Mutating a minibinder against a Halorubellus DUF6176 family protein

The target is a DUF6176 family protein from Halorubellus, or possibly one domain of it: MTEVQLARCEVRSGKEDRIRDWYETLANDRFSETAASLVSEGTLTESAFLQQNEGGASYLYVLMEWTDSDDAPPSADETLAIVEEHHDVLAETLVGEDWEELEPLGHMVNPER

The starting minibinder is: SKDLSAILYSIIYLVENSEGEEKKELFKAFREIRKAMLRPKSAEQILAELREKFAGNPVAMRAVDLIEQAVEAGAYTRREAEEFFKKLQ

Backbone model:
């Protein structure tokens, strides 16, 4: 069984490129650290989206999918640094880290994935 | 939120400075904190949920107690959390 969550947070004015660059780093240059952190956290997927509005607030949307298992994933000290850096970037770029969770309506997963 | 930062930095410090079986149990608390921070929850709600989840796990419960003390002390940065915990040694 998996759990899914979609949440959004307002991005501080002028920080949109910082968020773009950071997620590109997580997904490319430092992907091995990102993947290790996902494994150690029991996260199946993390998808991030930026909505940049003209004349209005920008929003970061994060869609998470993880296992609901209580089994402990492998311990991985090397993943702590990327988690701390990610938190630091979000604290720099998001307004108050006041996440707004969107109401889930359905989670339809291809059984052959 | 500053309180959420205190929680995260505290559990990171506690995991980094533990070994063996203690580290395994602290990683369980770390995982639950990371999952909880992706939801619109206050630090108080997160700590309450951890206490419920880890009832009967003395290592994790001690970590929750220490994290609560760090939040109350205003240890909102990595350095402040390190200083707080080093003073407890």
């Amino acid at each position: 069984m998996t759990e899914v969550q979609l949440a959004r947070c307002e991005v501080r004015s002028g920080k949109e490129d910082r968020i773009r660059d950071w997620y590109e780093t997580l997904a490319n240059d430092r992907f091995s650290e990102t993947a290790a952190s996902l494994v150690s956290e029991g996260t199946l997927t993390e998808s991030a989206f930026l909505q940049q509005n003209e004349g209005g607030a920008s929003y970061l949307y994060v869609l998470m999918e993880w296992t609901d298992s209580d089994d402990a994933p492998p311990s991985a000290d090397e993943t702590l640094a990327i988690v701390e850096e990610h938190h630091d970037v979000l604290a720099e770029t998001l307004v108050g880290e006041d996440w707004e969770e969107l109401e889930p309506l359905g989670h339809m997963v291809n059984p052959e994935r | 939120s500053k309180d959420l930062s205190a929680i995260l930095y505290s559990i990171i410090y506690l995991v980094e400075n533990s070994e063996g079986e203690e580290k395994k149990e602290l990683f369980k608390a770390f995982r639950e904190i990371r999952k909880a921070m992706l939801r619109p929850k206050s630090a108080e709600q997160i700590l309450a949920e951890l206490r419920e989840k880890f009832a009967g796990n003395p290592v994790a419960m001690r970590a929750v107690d220490l994290i609560e003390q760090a939040v109350e002390a205003g240890a909102y940065t990595r350095r402040e959390a390190e200083e707080f915990f080093k003073k407890l040694q």

The site spans the target's helical residues E41, L80, V83, E84 and H87, a loop around P73 and S75, and strand residues including Q5, M64 and W66. The binder meets it mainly with its first two helices. All structures and binding effects here are computed, and none is measured. Each mutation is made in the binder's best design so far, called the incumbent.

1. Q: Should L to G at position 8 go into the affinity-maturation round?

A: No; it is predicted to undermine binding severely. L8, in the binder's first helix, rests against the target's H87, and the mutant has no reliable bound pose. Glycine probably costs both that packing and some helix stability.

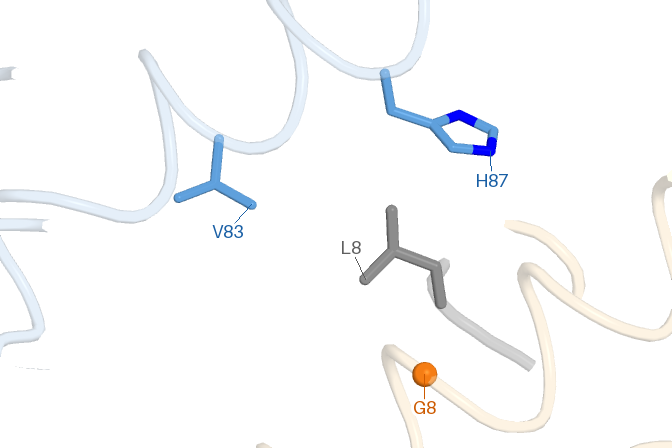
L to G at position 8 beside the target's V83 and H87, with the old side chain gray, the new one orange and target residues blue. Each close-up shows one of several predicted models, with close polar atoms joined by dashes; the discussion ignores those that don't recur across predictions.

2. Q: If L to A at position 38 were made, would binding suffer?

A: Yes, predicted binding suffers badly. L38, in the binder's second helix, lies against the target's M64. With alanine, no convincing complex emerges, which suggests that a methyl group is too short to fill this space.

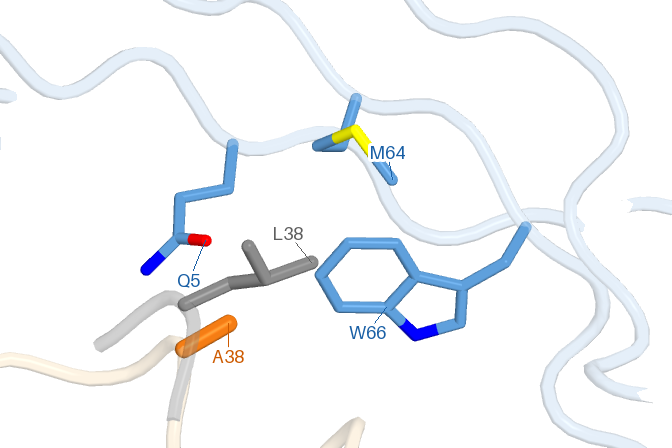
L to A at position 38, overlaid on the earlier pose, with the target's Q5, M64 and W66.

3. Q: Suppose the incumbent acquires Y to N at position 9, E to I at position 16 and R to Y at position 39. Which way does binding move?

A: Steeply downward, by prediction. In the incumbent, Y9 packs against the target's E84 and H87 and hydrogen-bonds to D88. The binder's E16 touches the target's L80 near the like-charged E84, while R39 forms a salt bridge with the target's E3 and touches Q5. The mutant cannot be placed with confidence, and no single mutation can be blamed.

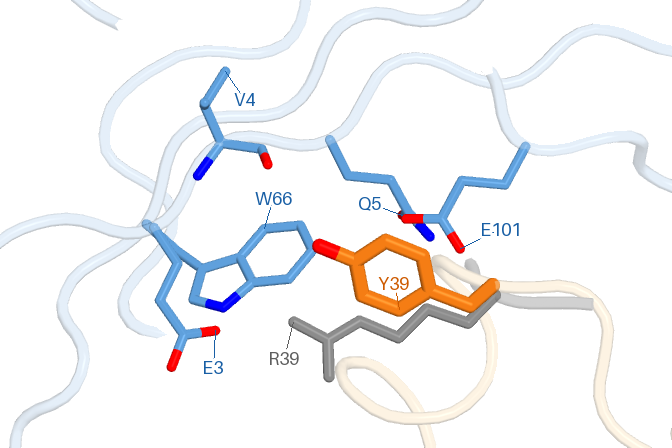
R to Y at position 39, overlaid on the earlier pose, with the target's E3, Q5 and W66.

4. Q: Does F to M at position 27 belong in the maturation round?

A: No; it weakens modelled binding. From the second helix, F27 covers the target's S75, A76 and L80, whereas methionine settles against P73 instead. The broad ring seems to suit this patch better than a slim, flexible chain.

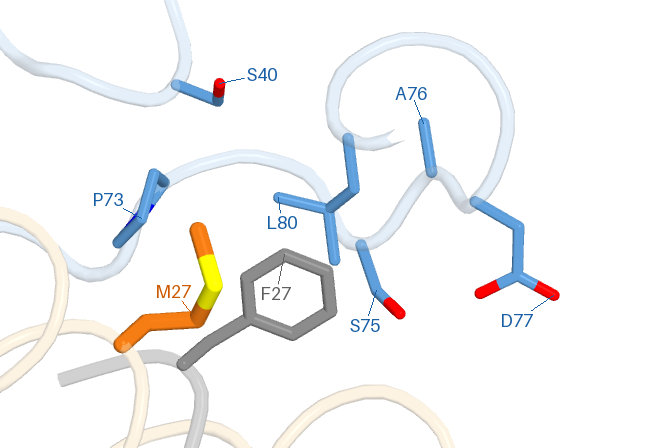
F to M at position 27, with the target's P73, S75, A76 and L80.

5. Q: Would L to Y at position 8 hurt binding?

A: No, it is expected to hold steady, and the incumbent stays. Tyrosine keeps the contact with the target's H87, adds V83 and hydrogen-bonds to E41. The pose shifts, however, and the binder's S5 and Y9 lose their hydrogen bonds to the target's H87 and D88. Gains and losses appear to cancel.

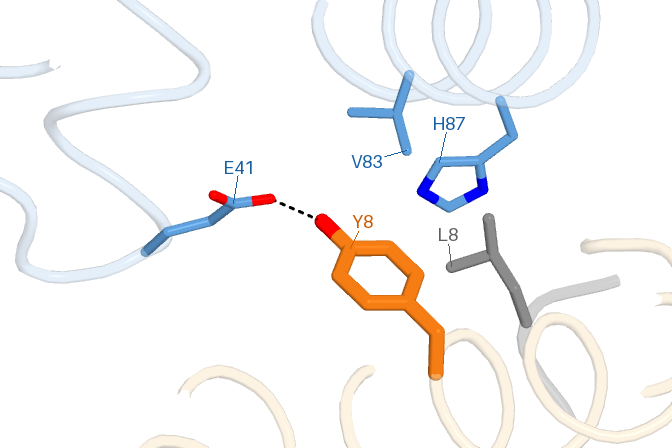
L to Y at position 8, with the target's E41, V83 and H87.

6. Q: If the incumbent takes on K to E at position 24, where does binding go?

A: Upward, in the prediction, and this mutant becomes the incumbent. K24, in the second helix, only grazes the target's S75, and glutamate only grazes P74 and S75. These faint contacts do not explain the gain.

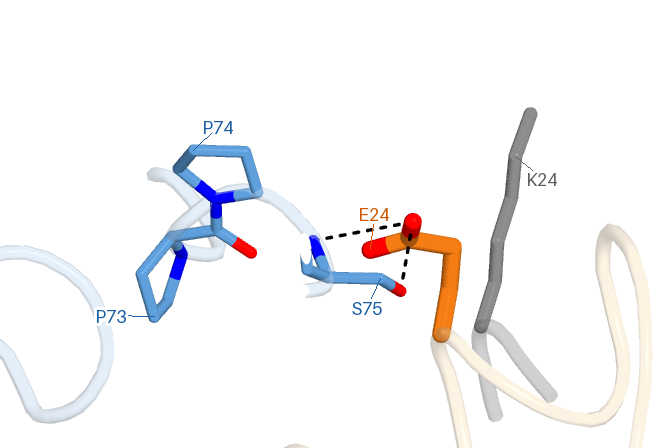
K to E at position 24, with the target's P73, P74 and S75.

7. Q: Should P to F at position 40 go into the round?

A: Yes; it boosts predicted binding greatly and is carried forward. In the loop after the binder's second helix, proline hardly reaches the target's W99 and E101. Phenylalanine presses against both, and against Q5 and A7 too. A large side chain apparently fills a strand-lined surface that proline leaves open. Other contacts adjust, with the binder's L8 now also meeting the target's V83.

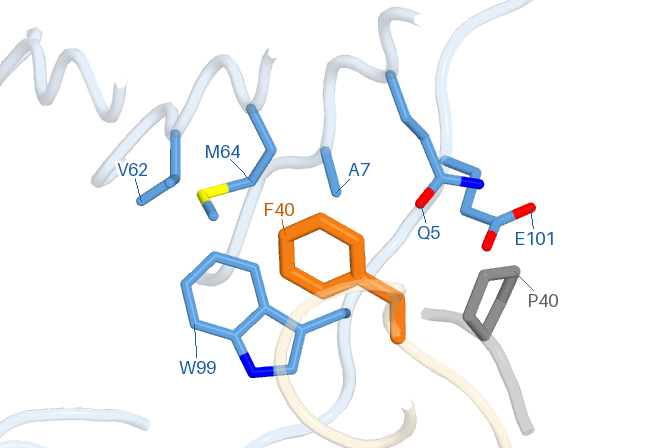
P to F at position 40, with the old binder overlaid on the new pose, beside the target's Q5, A7, W99 and E101.

8. Q: If L to E at position 8 were made, would binding suffer?

A: Yes, computed binding falls sharply. Glutamate still touches the target's H87 and even hydrogen-bonds to it, but leucine's contact with V83 is gone. Burying a charge beside valine is probably costly. Together with the glycine and tyrosine mutants, this suggests a need for uncharged bulk.

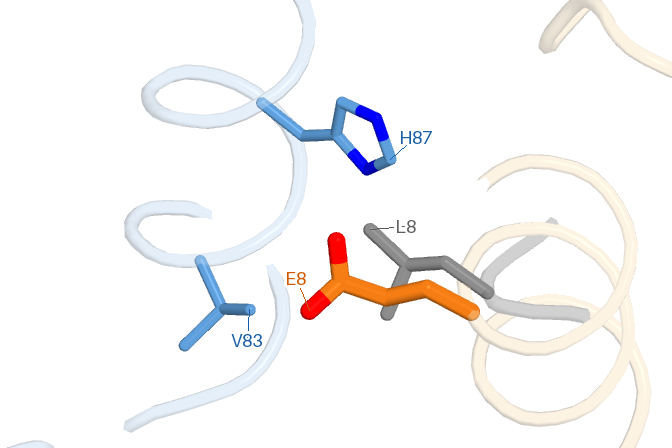
L to E at position 8, with the target's V83 and H87.

9. Q: Imagine adding L to R at position 38, E to K at position 44 and E to K at position 72. Which direction does binding take?

A: It is predicted to rise, and all three mutations enter the incumbent. R38 keeps leucine's packing against the target's E41 and M64 and adds salt bridges to E41 and E46. Binder positions 44 and 72, in the third and fourth helices, make no lasting contact before or after, though lysines may suit this acidic target at long range. The binder's L4 and S5 also pick up the target's E97. Arginine offers the most visible explanation, but it is never tested alone.

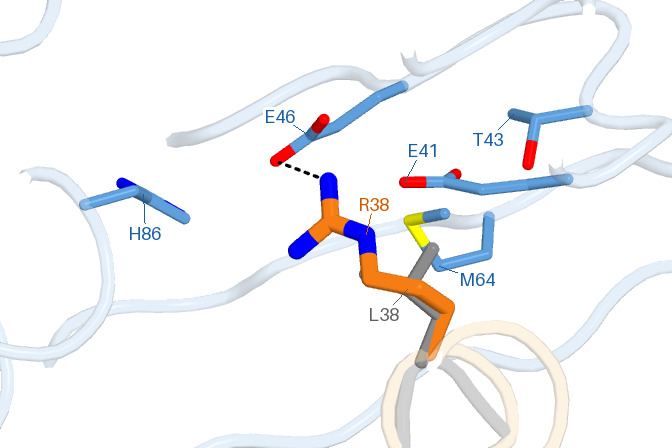
L to R at position 38, with the target's E41, E46 and M64.

10. Q: Is F to R at position 40 worth including in the round?

A: It is optional; modelled binding seems unaffected, so F40 stays. In the incumbent, the ring touches the target's Q5, A7, V62, M64, W99 and E101. Arginine keeps W99 and E101 and hydrogen-bonds to Q5, while the binder's contacts with the target's E97 lapse. Size and reach may matter more here than aromaticity.

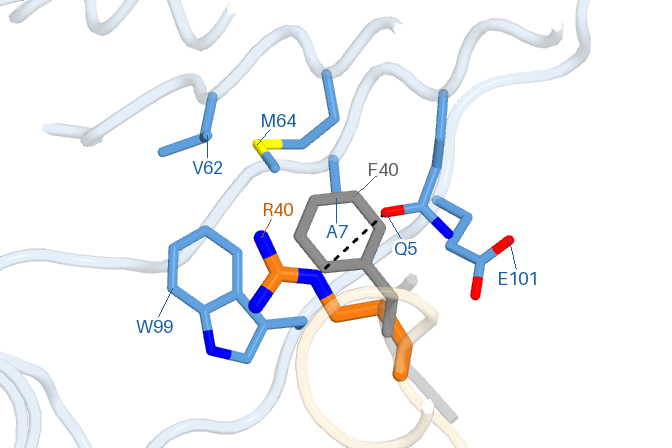
F to R at position 40, with the target's Q5, V62, M64, W99 and E101.

11. Q: Would binding suffer from R to M at position 39?

A: Yes, heavily, according to the prediction. R39, at the end of the second helix, now hydrogen-bonds to the backbone of the target's E41 and leans on W66. Methionine keeps only the W66 contact. The binder also loses its hold on the target's E97 and the salt bridge from K35 to the target's D70. Arginine's polar tip may help seat this whole region.

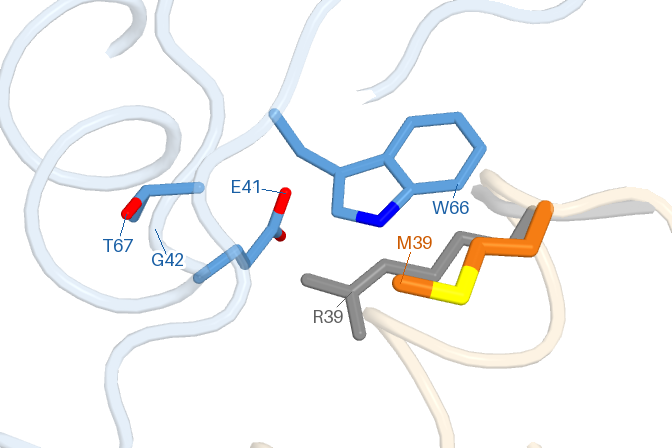
R to M at position 39, with the target's E41, G42 and W66.

12. Q: Were the incumbent to acquire R to E at position 39, which way would binding move?

A: Downward, the modelling says. Glutamate likewise keeps the target's W66 but cannot donate the hydrogen bond to E41's backbone. The binder's R38 takes over that bond and gives up its own salt bridge to E41. This partial rescue may be why reversing the charge costs less than methionine does.

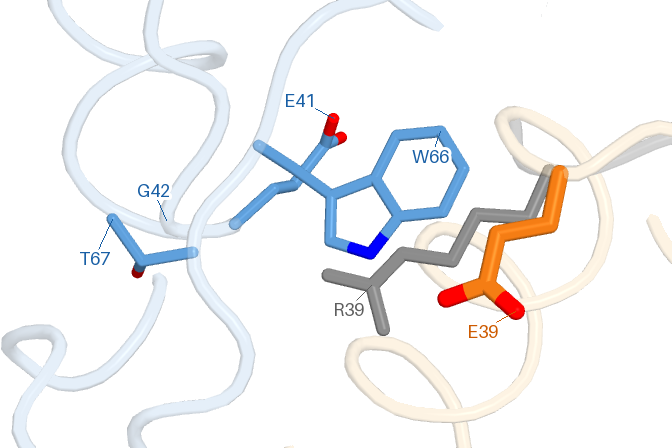
R to E at position 39, with the target's E41, G42 and W66.

13. Q: Should R to K at position 62 join the round?

A: It is optional; predicted binding hardly changes, and R62 stays. Neither side chain, on the binder's fourth helix, makes steady contact with the target, and the charge is preserved.

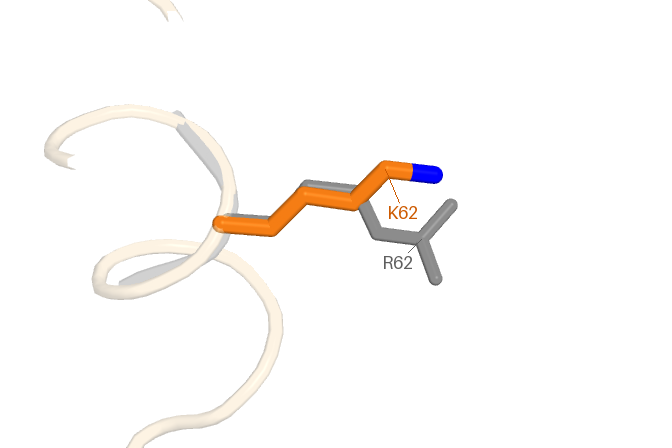
R to K at position 62, with no target residue close enough to draw.

14. Q: If F to L at position 30 were made, would binding suffer?

A: No, it is computed to stay level, and the incumbent stands. F30, in the second helix, sits against the target's S75, L80 and V83, while leucine merely brushes L80. These contacts seem more dispensable than their extent suggests.

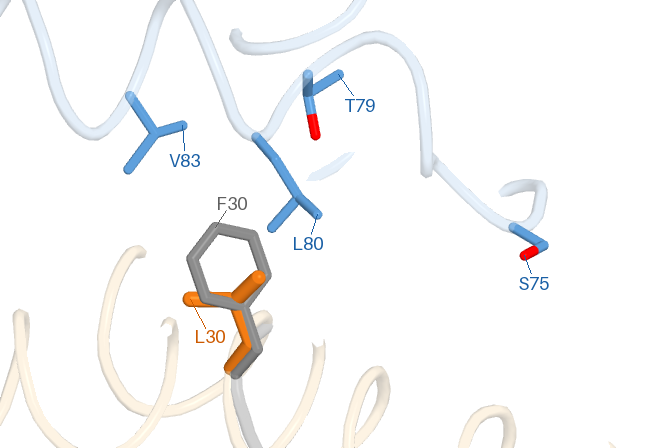
F to L at position 30, with the target's S75, L80 and V83.

15. Q: With F to Y at position 30, where would binding head?

A: Probably nowhere; the prediction stays flat, and F30 is kept. Tyrosine retains the target's L80 and hydrogen-bonds to T79, but gives up S75 and V83. The position appears to accept various fairly large, mostly nonpolar side chains.

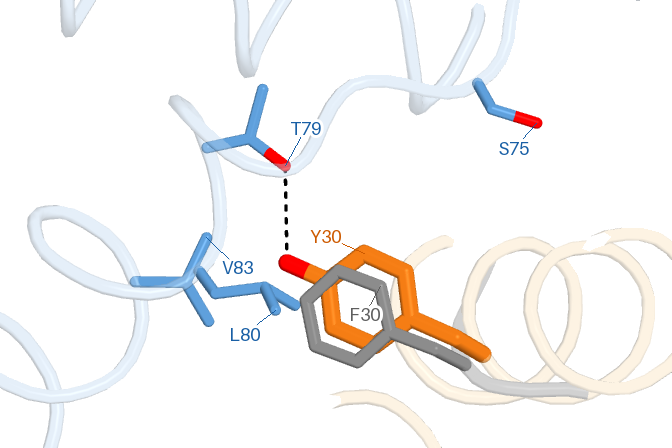
F to Y at position 30, with the target's T79, L80 and V83.

16. Q: Should R to D at position 31, K to Q at position 53 and R to A at position 78 go into the round together?

A: They are optional; predicted binding is about the same, and none is kept. The binder's R31 hydrogen-bonds to the backbone of the target's S40, A72 and P73, whereas aspartate bonds to S75. Q53 loses lysine's faint touch on the target's D70, and A78 loses arginine's salt bridge to the target's E84. Meanwhile, the binder's R34 gains hydrogen bonds to the target's S37 and S40. The individual effects could be small or could offset one another.

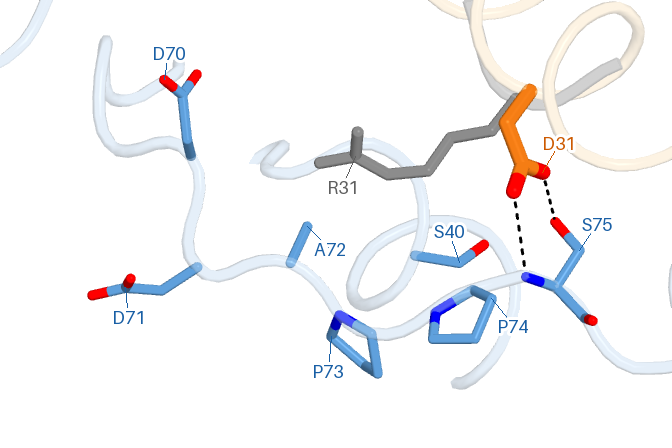
R to D at position 31, with the target's S40, A72, P73 and S75.

The best design overall is mutant 9, which carries E24, R38, F40, K44 and K72. Its interface is modelled with confidence, and its predicted binding is far better than the starting design's.

Final sequence: SKDLSAILYSIIYLVENSEGEEKEELFKAFREIRKAMRRFKSAKQILAELREKFAGNPVAMRAVDLIEQAVKAGAYTRREAEEFFKKLQ

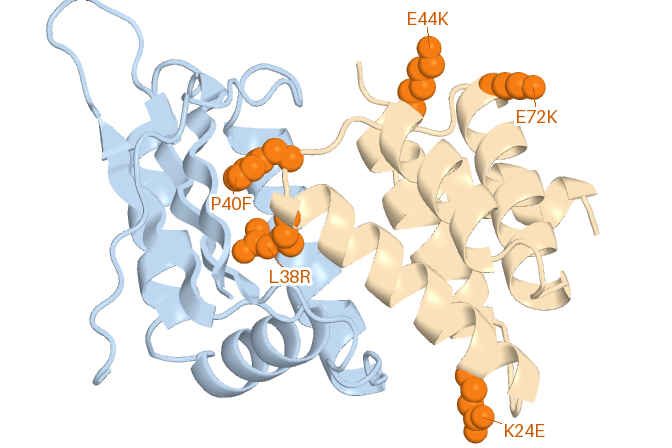
The whole final complex, with the target pale blue, the binder pale orange and side chains that differ from the start as orange spheres.

What does this target want from a binder? The predictions favor uncharged bulk, leucine or tyrosine, at binder position 8 against the target's V83 and H87, and phenylalanine at position 27 over S75, A76 and L80. They also favor a long side chain at binder position 38 reaching the target's M64, where arginine can pair with E41 and E46. Position 39 does best with arginine, bonding to the target's E41 backbone beside W66, and position 40 with a large residue, phenylalanine or arginine, against the target's W99 and E101. Glutamate is preferred to lysine at binder position 24 for unclear reasons, while positions 30 and 62 tolerate the conservative changes tried. The predictions argue against glycine or glutamate at position 8, methionine at 27, alanine at 38, methionine or glutamate at 39, and a return to proline at 40.